# Mutations in a nanobody against a YCII-related domain-containing protein

The target was a YCII-related domain-containing protein.

Target sequence: MTQYLLSVNQPDGPPPPSVDLGKVMRDVNVVIAEMKASGAWVFNGGLHPASTATVLRLQAGDVLITDGPYAEGKEHVGGLCIINAPDLDAALEWGRKLARAISLPIEVRPFQEEAED

Starting nanobody (VHH), numbered sequentially along the chain: QVQLQESGGGLVQAGGSLRLSCATSTHISDINFFAWFRQAPGKEREFVAVLATTFSLTDYANSVKNRFTISRDNAKNTVYLQMNSLKPEDTAVYYCAAADDVDNSRDPDEYDNWGQGTQVTVSS

Computed backbone of the complex, before any changes:
């Protein structure tokens, strides 16, 4: 079993007119319930907008604090889910279900494994 | 039935900020959708923002996007609307609404529980 991060990327613009939060949330809740029933679910959460982020950087021996997101751009991570899966193919199947439900790009990345032996 | 009570309205100059609060009678996690609507005199009630609680997804009217933020505090059973860069066009009575399920989250007819409203007035 390896942990995988499923990141939901949100554009800064409005959602497509054909997509409504009522249907999205019903479909997302079904996927989350399936994850939990199978034992794959570890955590999920939504983030506040990227404009609420704060960045800390080391500069010349000092830690400087600046408002706003680290990455420049029009899309940011808006939510995430962490799952256990036996391999990447199984994790990608969860990613497909979530992408269909939320109609937003899903990035799937494995966590580094613990040292064996 | 969930009871909703808005507060935090008032008079503010253009460019200013206000935070509206919507206190709920039940745990926020027991309700799937919270929304803010507003109504100016002689106009229909219009959508402002919605929060879907399970995954904290939000949607905003184009007129308020990037200026208003809907949020929640589960410990206080309160939903907020942070309003920044206020304009005279934002003058209205603001209503908090709740629903367990919606087919169109922007449609006020989908919401069964409403607060009494709080007045926001933005002067130039």
């Amino acid at each position: 079993m390896t942990q995988y991060l499923l990141s939901v990327n949100q554009p800064d613009g409005p959602p497509p007119p054909s997509v409504d939060l009522g249907k999205v949330m019903r479909d997302v809740n079904v996927v989350i319930a399936e994850m939990k029933a199978s034992g794959a679910w570890v955590f999920n959460g939504g983030l506040h907008p990227a404009s609420t982020a704060t960045v800390l950087r080391l500069q010349a021996g000092d830690v400087l604090i600046t408002d706003g997101p680290y990455a420049e751009g029009k899309e940011h991570v808006g939510g995430l889910c962490i799952i256990n899966a036996p391999d990447l193919d199984a994790a990608l199947e969860w990613g497909r279900k979530l992408a269909r439900a939320i109609s937003l790009p899903i990035e799937v990345r494995p966590f580094q494994e613990e040292a064996e032996d | 039935q969930v009871q909703l009570q808005e507060s935090g309205g008032g008079l503010v100059q253009a460019g200013g900020s206000l935070r509206l609060s919507c206190a709920t009678s039940t745990h926020i996690s027991d309700i799937n959708f919270f929304a803010w609507f507003r109504q100016a005199p002689g106009k229909e009630r219009e959508f402002v923002a919605v929060l879907a609680t399970t995954f904290s997804l939000t949607d905003y009217a184009n007129s308020v996007k990037n200026r208003f933020t809907i949020s929640r505090d589960n410990a206080k059973n309160t939903v907020y609307l942070q309003m920044n860069s206020l304009k005279p066009e934002d003058t209205a009575v603001y209503y908090c609404a709740a629903a367990d399920d919606v087919d169109n989250s922007r449609d006020p007819d989908e919401y069964d529980n409403w607060g009494q409203g709080t007045q926001v007035t933005v002067s130039s």

All structures and effects on binding were computed predictions, not measurements.

## R106->P

The R106->P mutant of the starting design was expected to be a weaker binder. R106, in the binder's CDR3, had made no consistent contact with the target, and the mutant could not be placed reliably, so contacts did not explain the result. Proline restricts the backbone and may have altered the loop's shape.

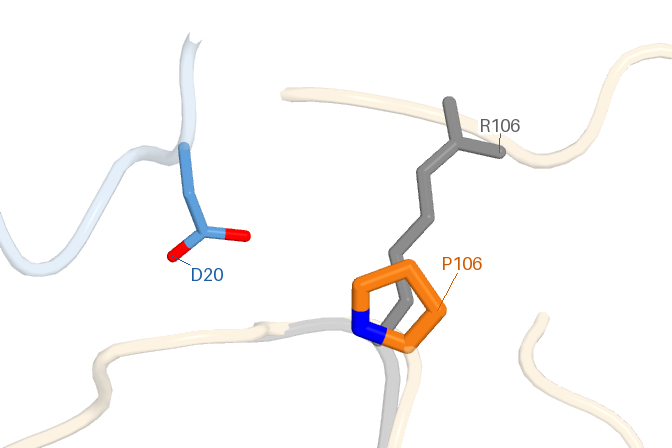
R106->P overlaid on the earlier design's pose, with the old side chain in gray, the new one in orange and target D20 in blue. Dashes in these pictures mark polar contacts in a single prediction; only those that persist from model to model count as bonds in the text.

## F55->Q

F55->Q, in CDR2, was predicted to destabilize the complex. The phenyl ring had rested against the hydrophobic target residues V8, V28 and I102. The mutant's position on the target was uncertain, but a polar amide was probably a poor match for this nonpolar patch.

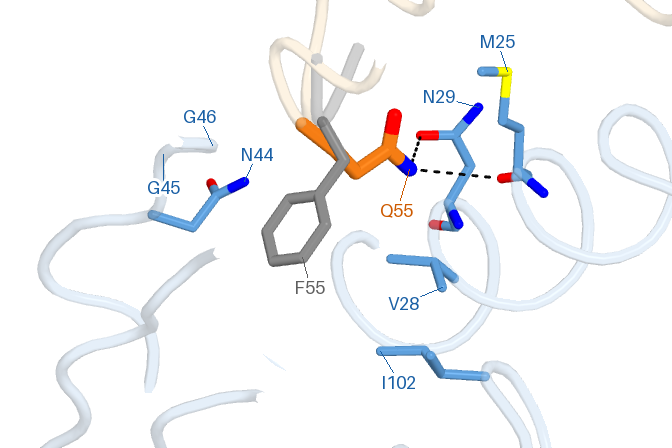
F55->Q with target residues including M25, V28 and I102.

## F55->S

Serine at the same position also gave a weaker predicted binder than the starting design. No dependable binding arrangement emerged. Being small and polar, serine presumably could not replace the ring's packing against target V8, V28 and I102.

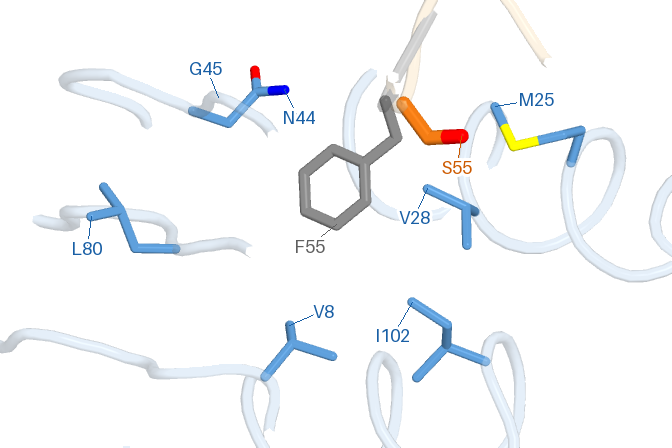
F55->S superimposed on the earlier design's pose, with target residues including V8, V28, L80 and I102.

## F33->D

The CDR1 mutation F33->D was predicted to make the complex less stable. F33 had lain against L21, G22 and M25 on a target helix. The mutant had no well-defined placement, although bringing a carboxylate onto this nonpolar surface would likely cost it favorable interactions with water.

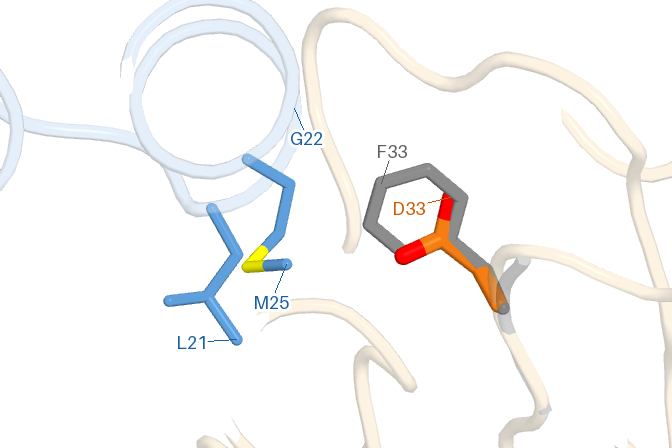
F33->D laid onto the earlier design's pose, beside target L21, G22 and M25.

## S105->V

S105->V, in CDR3, left predicted binding essentially unchanged and was not kept. The serine had only grazed target L21, so there may have been little to lose. Because the mutant's pose was uncertain, no contacts could be assigned to the valine.

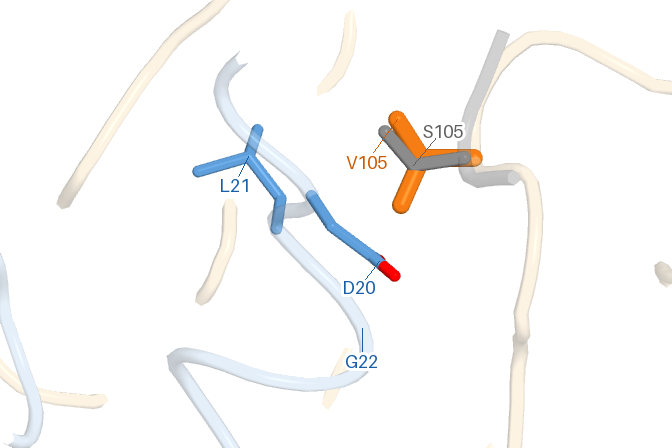
S105->V near target D20, L21 and G22.

## D59->P/R106->M

The double mutant D59->P/R106->M was expected to bind more weakly than the starting design. D59, in CDR2, had packed against target P15 and L21, whereas R106 had no regular partner on the target. Proline may have disturbed the local backbone, but the mutant could not be positioned with confidence and neither mutation was tested alone.

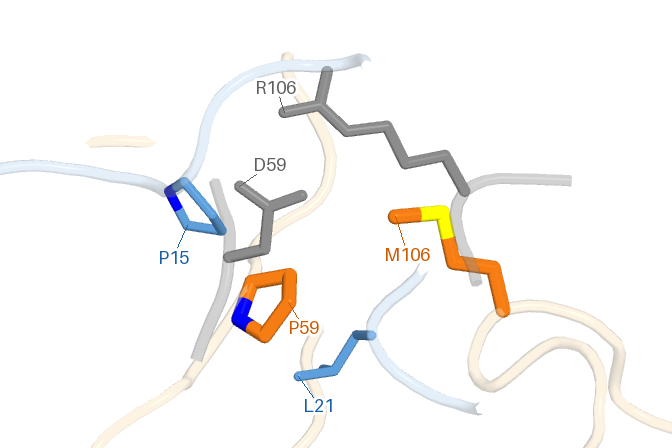
D59->P/R106->M with target P15 and L21.

## F55->N/T58->L

Together, F55->N and T58->L in CDR2 were predicted to destabilize the complex. The pair removed the ring that met target V8, V28 and I102 and replaced a threonine that only brushed target L21. No reliable pose was obtained, though the loss of the ring seemed the likelier cause.

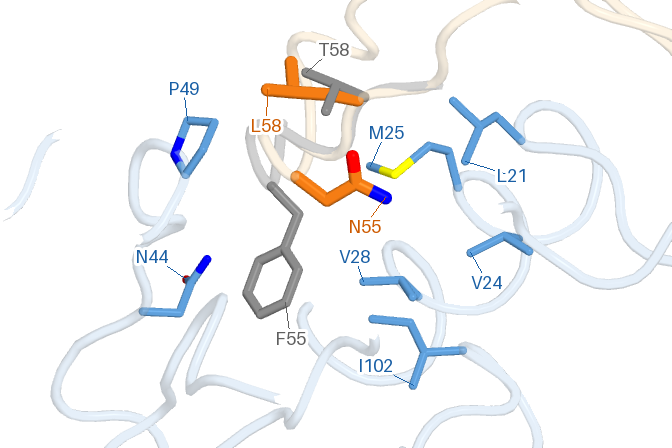
F55->N/T58->L overlaid on the earlier design's pose, with target residues including L21, M25, V28 and I102.

## F55->N

On its own, F55->N also produced a weaker predicted binder, so this mutation did not need T58->L to be unfavorable. The binding arrangement was again unresolved. Like glutamine and serine, asparagine probably offered too little nonpolar surface to target V8, V28 and I102.

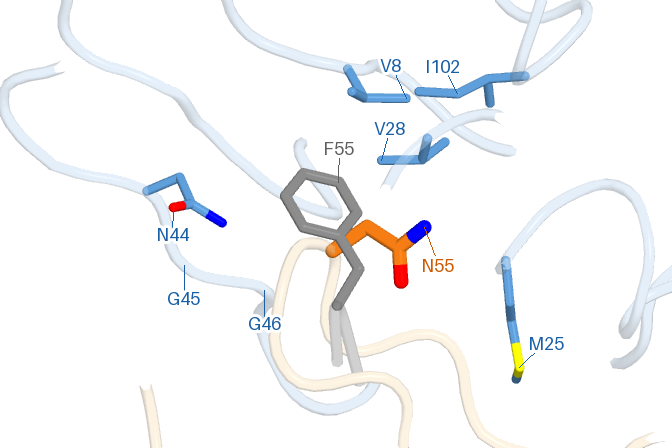
F55->N among target residues including V8, M25, V28 and I102.

## F33->L

The F33->L mutant was expected to be a much stronger binder and replaced the starting design as the best design so far. Where phenylalanine had touched target L21, G22 and M25, leucine packed only against M25. Other binder residues gained contacts, however: N32 packed against target M25 and hydrogen-bonded to N29, while A52 reached target L21. The smaller side chain may have let the neighboring loops settle onto the helix while preserving the hydrophobic character that aspartate lacked.

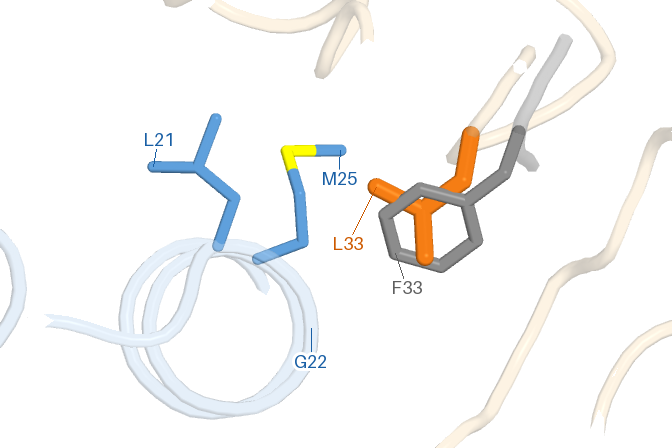
F33->L beside target L21, G22 and M25.

## N32->D

Added to F33->L, the CDR1 mutation N32->D was predicted to stabilize the complex further and was carried forward. Aspartate kept both the packing against target M25 and the hydrogen bond to N29, and binder L33 gained contact with target L21. A carboxylate may have accepted that hydrogen bond more strongly than the amide, although the unchanged partners of residue 32 left the reason open.

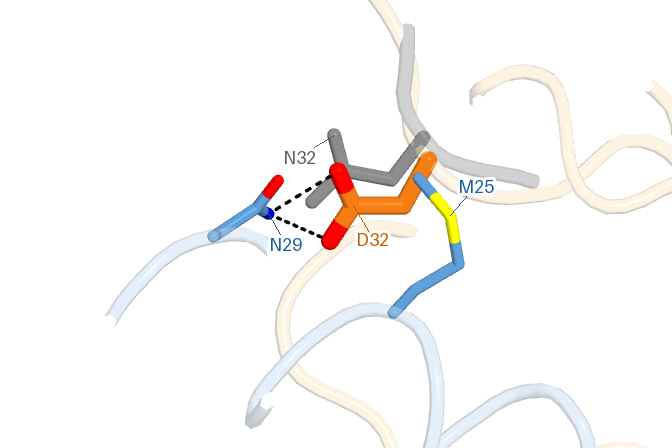
N32->D with target M25 and N29.

## D32->Y/S56->G

D32->Y/S56->G was expected to weaken binding relative to the best design so far, N32->D/F33->L. Tyrosine packed against target M25 and N29 but lost the hydrogen bond to N29, which bonded to binder T54 instead. Binder L33 also lost contact with target L21. In CDR2, S56 had skimmed target L47, and glycine lightly touched G46 and L47. Either the bulk of tyrosine or the flexibility of glycine could have been responsible.

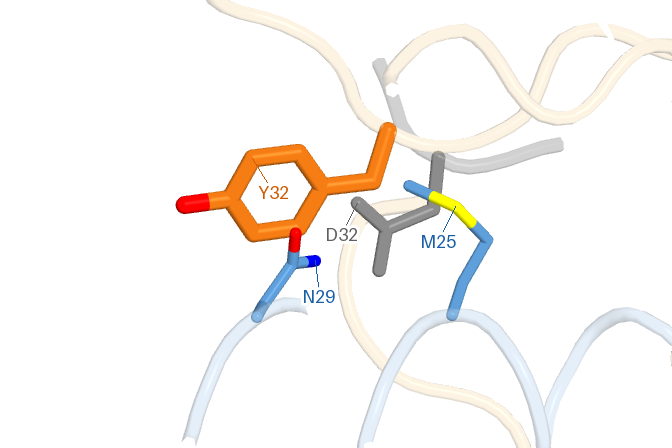
D32->Y with target M25 and N29.

## F55->S

In the N32->D/F33->L background, F55->S was predicted to destabilize the complex severely. Here F55 had packed against target V8, G45, G79, L80 and I102, a surface formed mostly by strands. Serine made only glancing contacts with target Q10, M25, G46, L47 and G78. Binder T54 gained a backbone hydrogen bond with target G46, and binder R72 and D101 packed against target H48 and R26, respectively. These gains apparently could not make up for the missing ring.

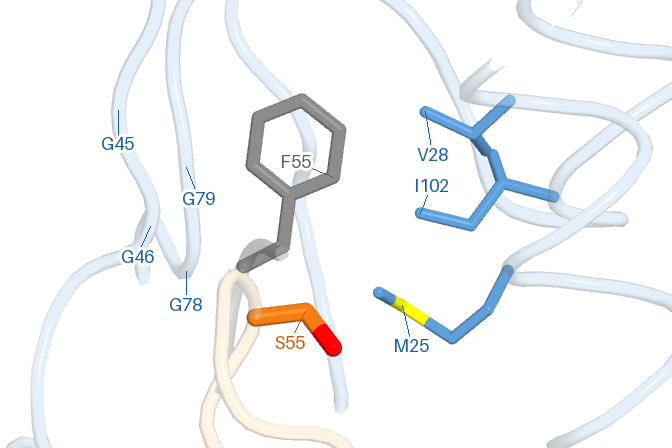
F55->S with target residues including M25, G45, G46, G79 and I102.

## S105->P

The S105->P mutant was expected to be a far weaker binder. In the best design so far, S105 hydrogen-bonded to target D20 through both its backbone and its side chain. Proline has neither a backbone NH nor a hydroxyl and probably could not sustain these bonds, although the mutant's pose was too uncertain to show this.

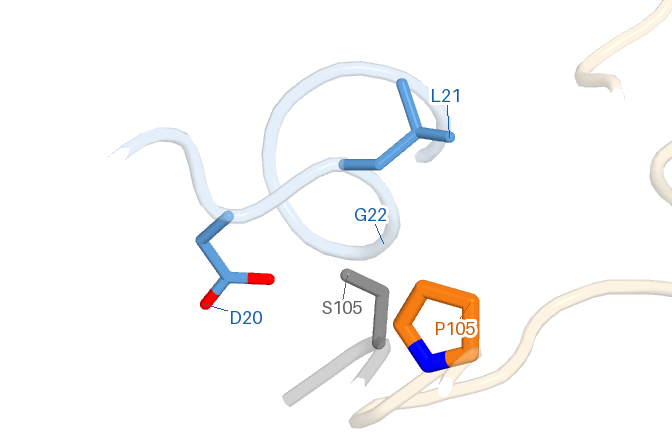
S105->P near target D20, L21 and G22.

## D101->W

D101->W, in CDR3, lowered the predicted stability of the complex. Aspartate had formed a salt bridge with target R26, whereas tryptophan simply lay against the arginine. Binder S56 gained hydrogen bonds to target Q10 and the backbone of L47, but these seemingly did not offset the lost charge pairing or the added bulk.

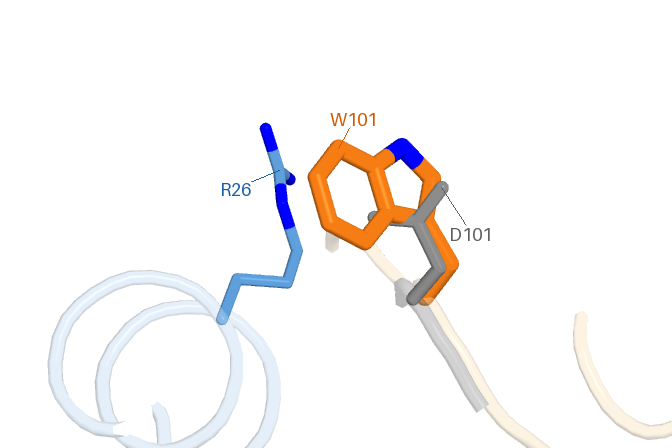
D101->W beside target R26.

## L57->Q/D103->N

The L57->Q/D103->N mutant was expected to be a stronger binder and became the best design so far. In CDR2, glutamine retained leucine's packing against target L21 and I102 and exchanged target Q10 for L104. In CDR3, N103 hydrogen-bonded to target R26 in place of the earlier salt bridge. Binder D101 also lost its salt bridge to R26, while binder T54 gained a backbone-to-backbone hydrogen bond with target G46. A better-seated CDR2 may have outweighed the lost ion pairs, but neither mutation could be credited individually.

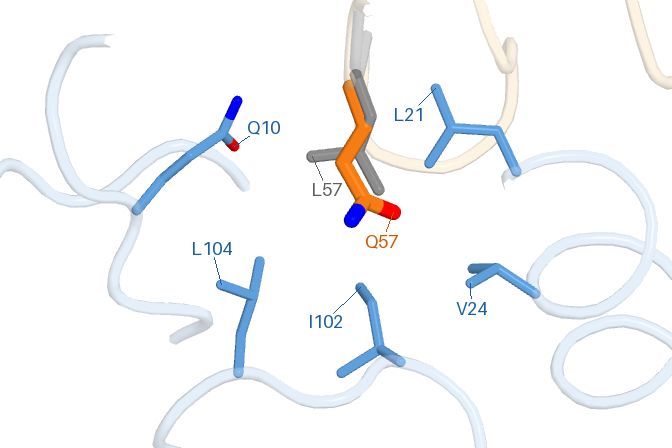
L57->Q with target Q10, L21, V24, I102 and L104.

## S56->K

Introduced into this new background, S56->K was predicted to destabilize the complex greatly. Both serine and lysine packed against target G46, so the contacts did not account for the change. A long, charged side chain may have been hard to accommodate where CDR2 met the target strand.

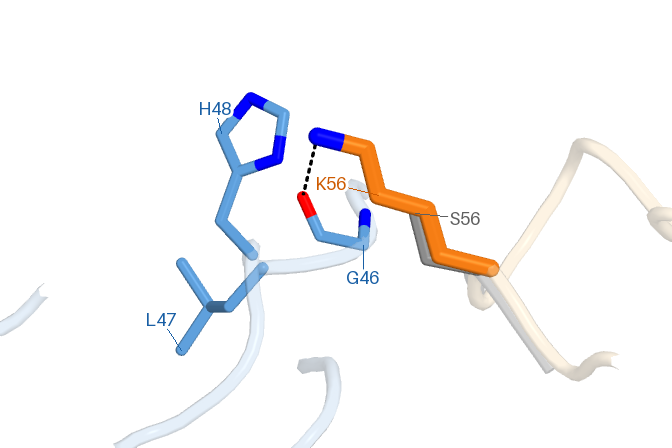
S56->K near target G46, L47 and H48.

## F55->V

F55->V gave a weaker predicted binder than the best design so far. Phenylalanine had contacted target V8, V28, N44, G45, G79, L80 and I102, whereas valine reached only the helical residues M25, V28 and I102. Binder T54 lost its packing against target V28, as did Q57 against target I102, although binder D101 regained its salt bridge with R26. Hydrophobicity alone thus seemed insufficient, probably because valine was too short to reach the strands.

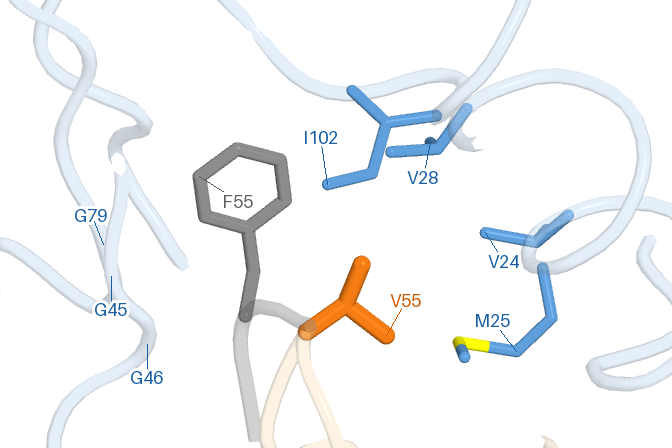
F55->V with target residues including M25, V28, G45, G79 and I102.

## The final design and the target's preferences

The best design overall carried N32->D/F33->L/L57->Q/D103->N. It was expected to be a much stronger binder than the starting nanobody, and its interface was modelled with moderate confidence.

Final sequence: QVQLQESGGGLVQAGGSLRLSCATSTHISDIDLFAWFRQAPGKEREFVAVLATTFSQTDYANSVKNRFTISRDNAKNTVYLQMNSLKPEDTAVYYCAAADDVNNSRDPDEYDNWGQGTQVTVSS

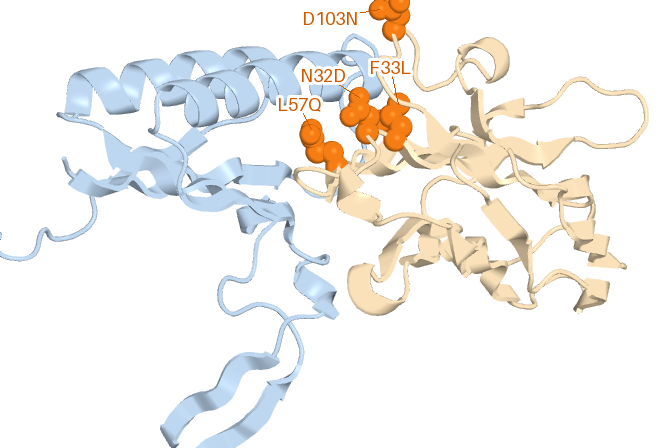
The whole final complex, with the target in pale blue, the binder in pale orange and the side chains that differ from the start as orange spheres.

The predictions most consistently favored a large hydrophobic ring at binder position 55, spanning the target's strands and its helical residues V28 and I102. Every replacement tried there, whether polar or smaller and nonpolar, was disfavored. The rest of CDR2 surrounded this anchor: A52 met target L21 and M25, T54 paired with the backbone of G46, the small S56 lay against G46, and Q57 packed against L21, I102 and L104. Binder D59 and framework K65 extended the interface to target P15 and P14.

Along the target helix bearing L21, M25 and N29, the predictions favored a medium-sized hydrophobic residue, leucine, at binder position 33 and a compact hydrogen-bond acceptor, aspartate, at position 32. In CDR3 they favored polar contacts, with S105 bonding to target D20 and both N103 and the V102 backbone bonding to target R26. Salt bridges to R26 appeared dispensable, although N103 was favored only as tested, together with Q57.

The predictions argued against aspartate at binder position 33, lysine at 56, tryptophan at 101 and proline at 105 or 106. Tyrosine at 32 and proline at 59 were disfavored as parts of double mutants, so their separate effects remained unknown.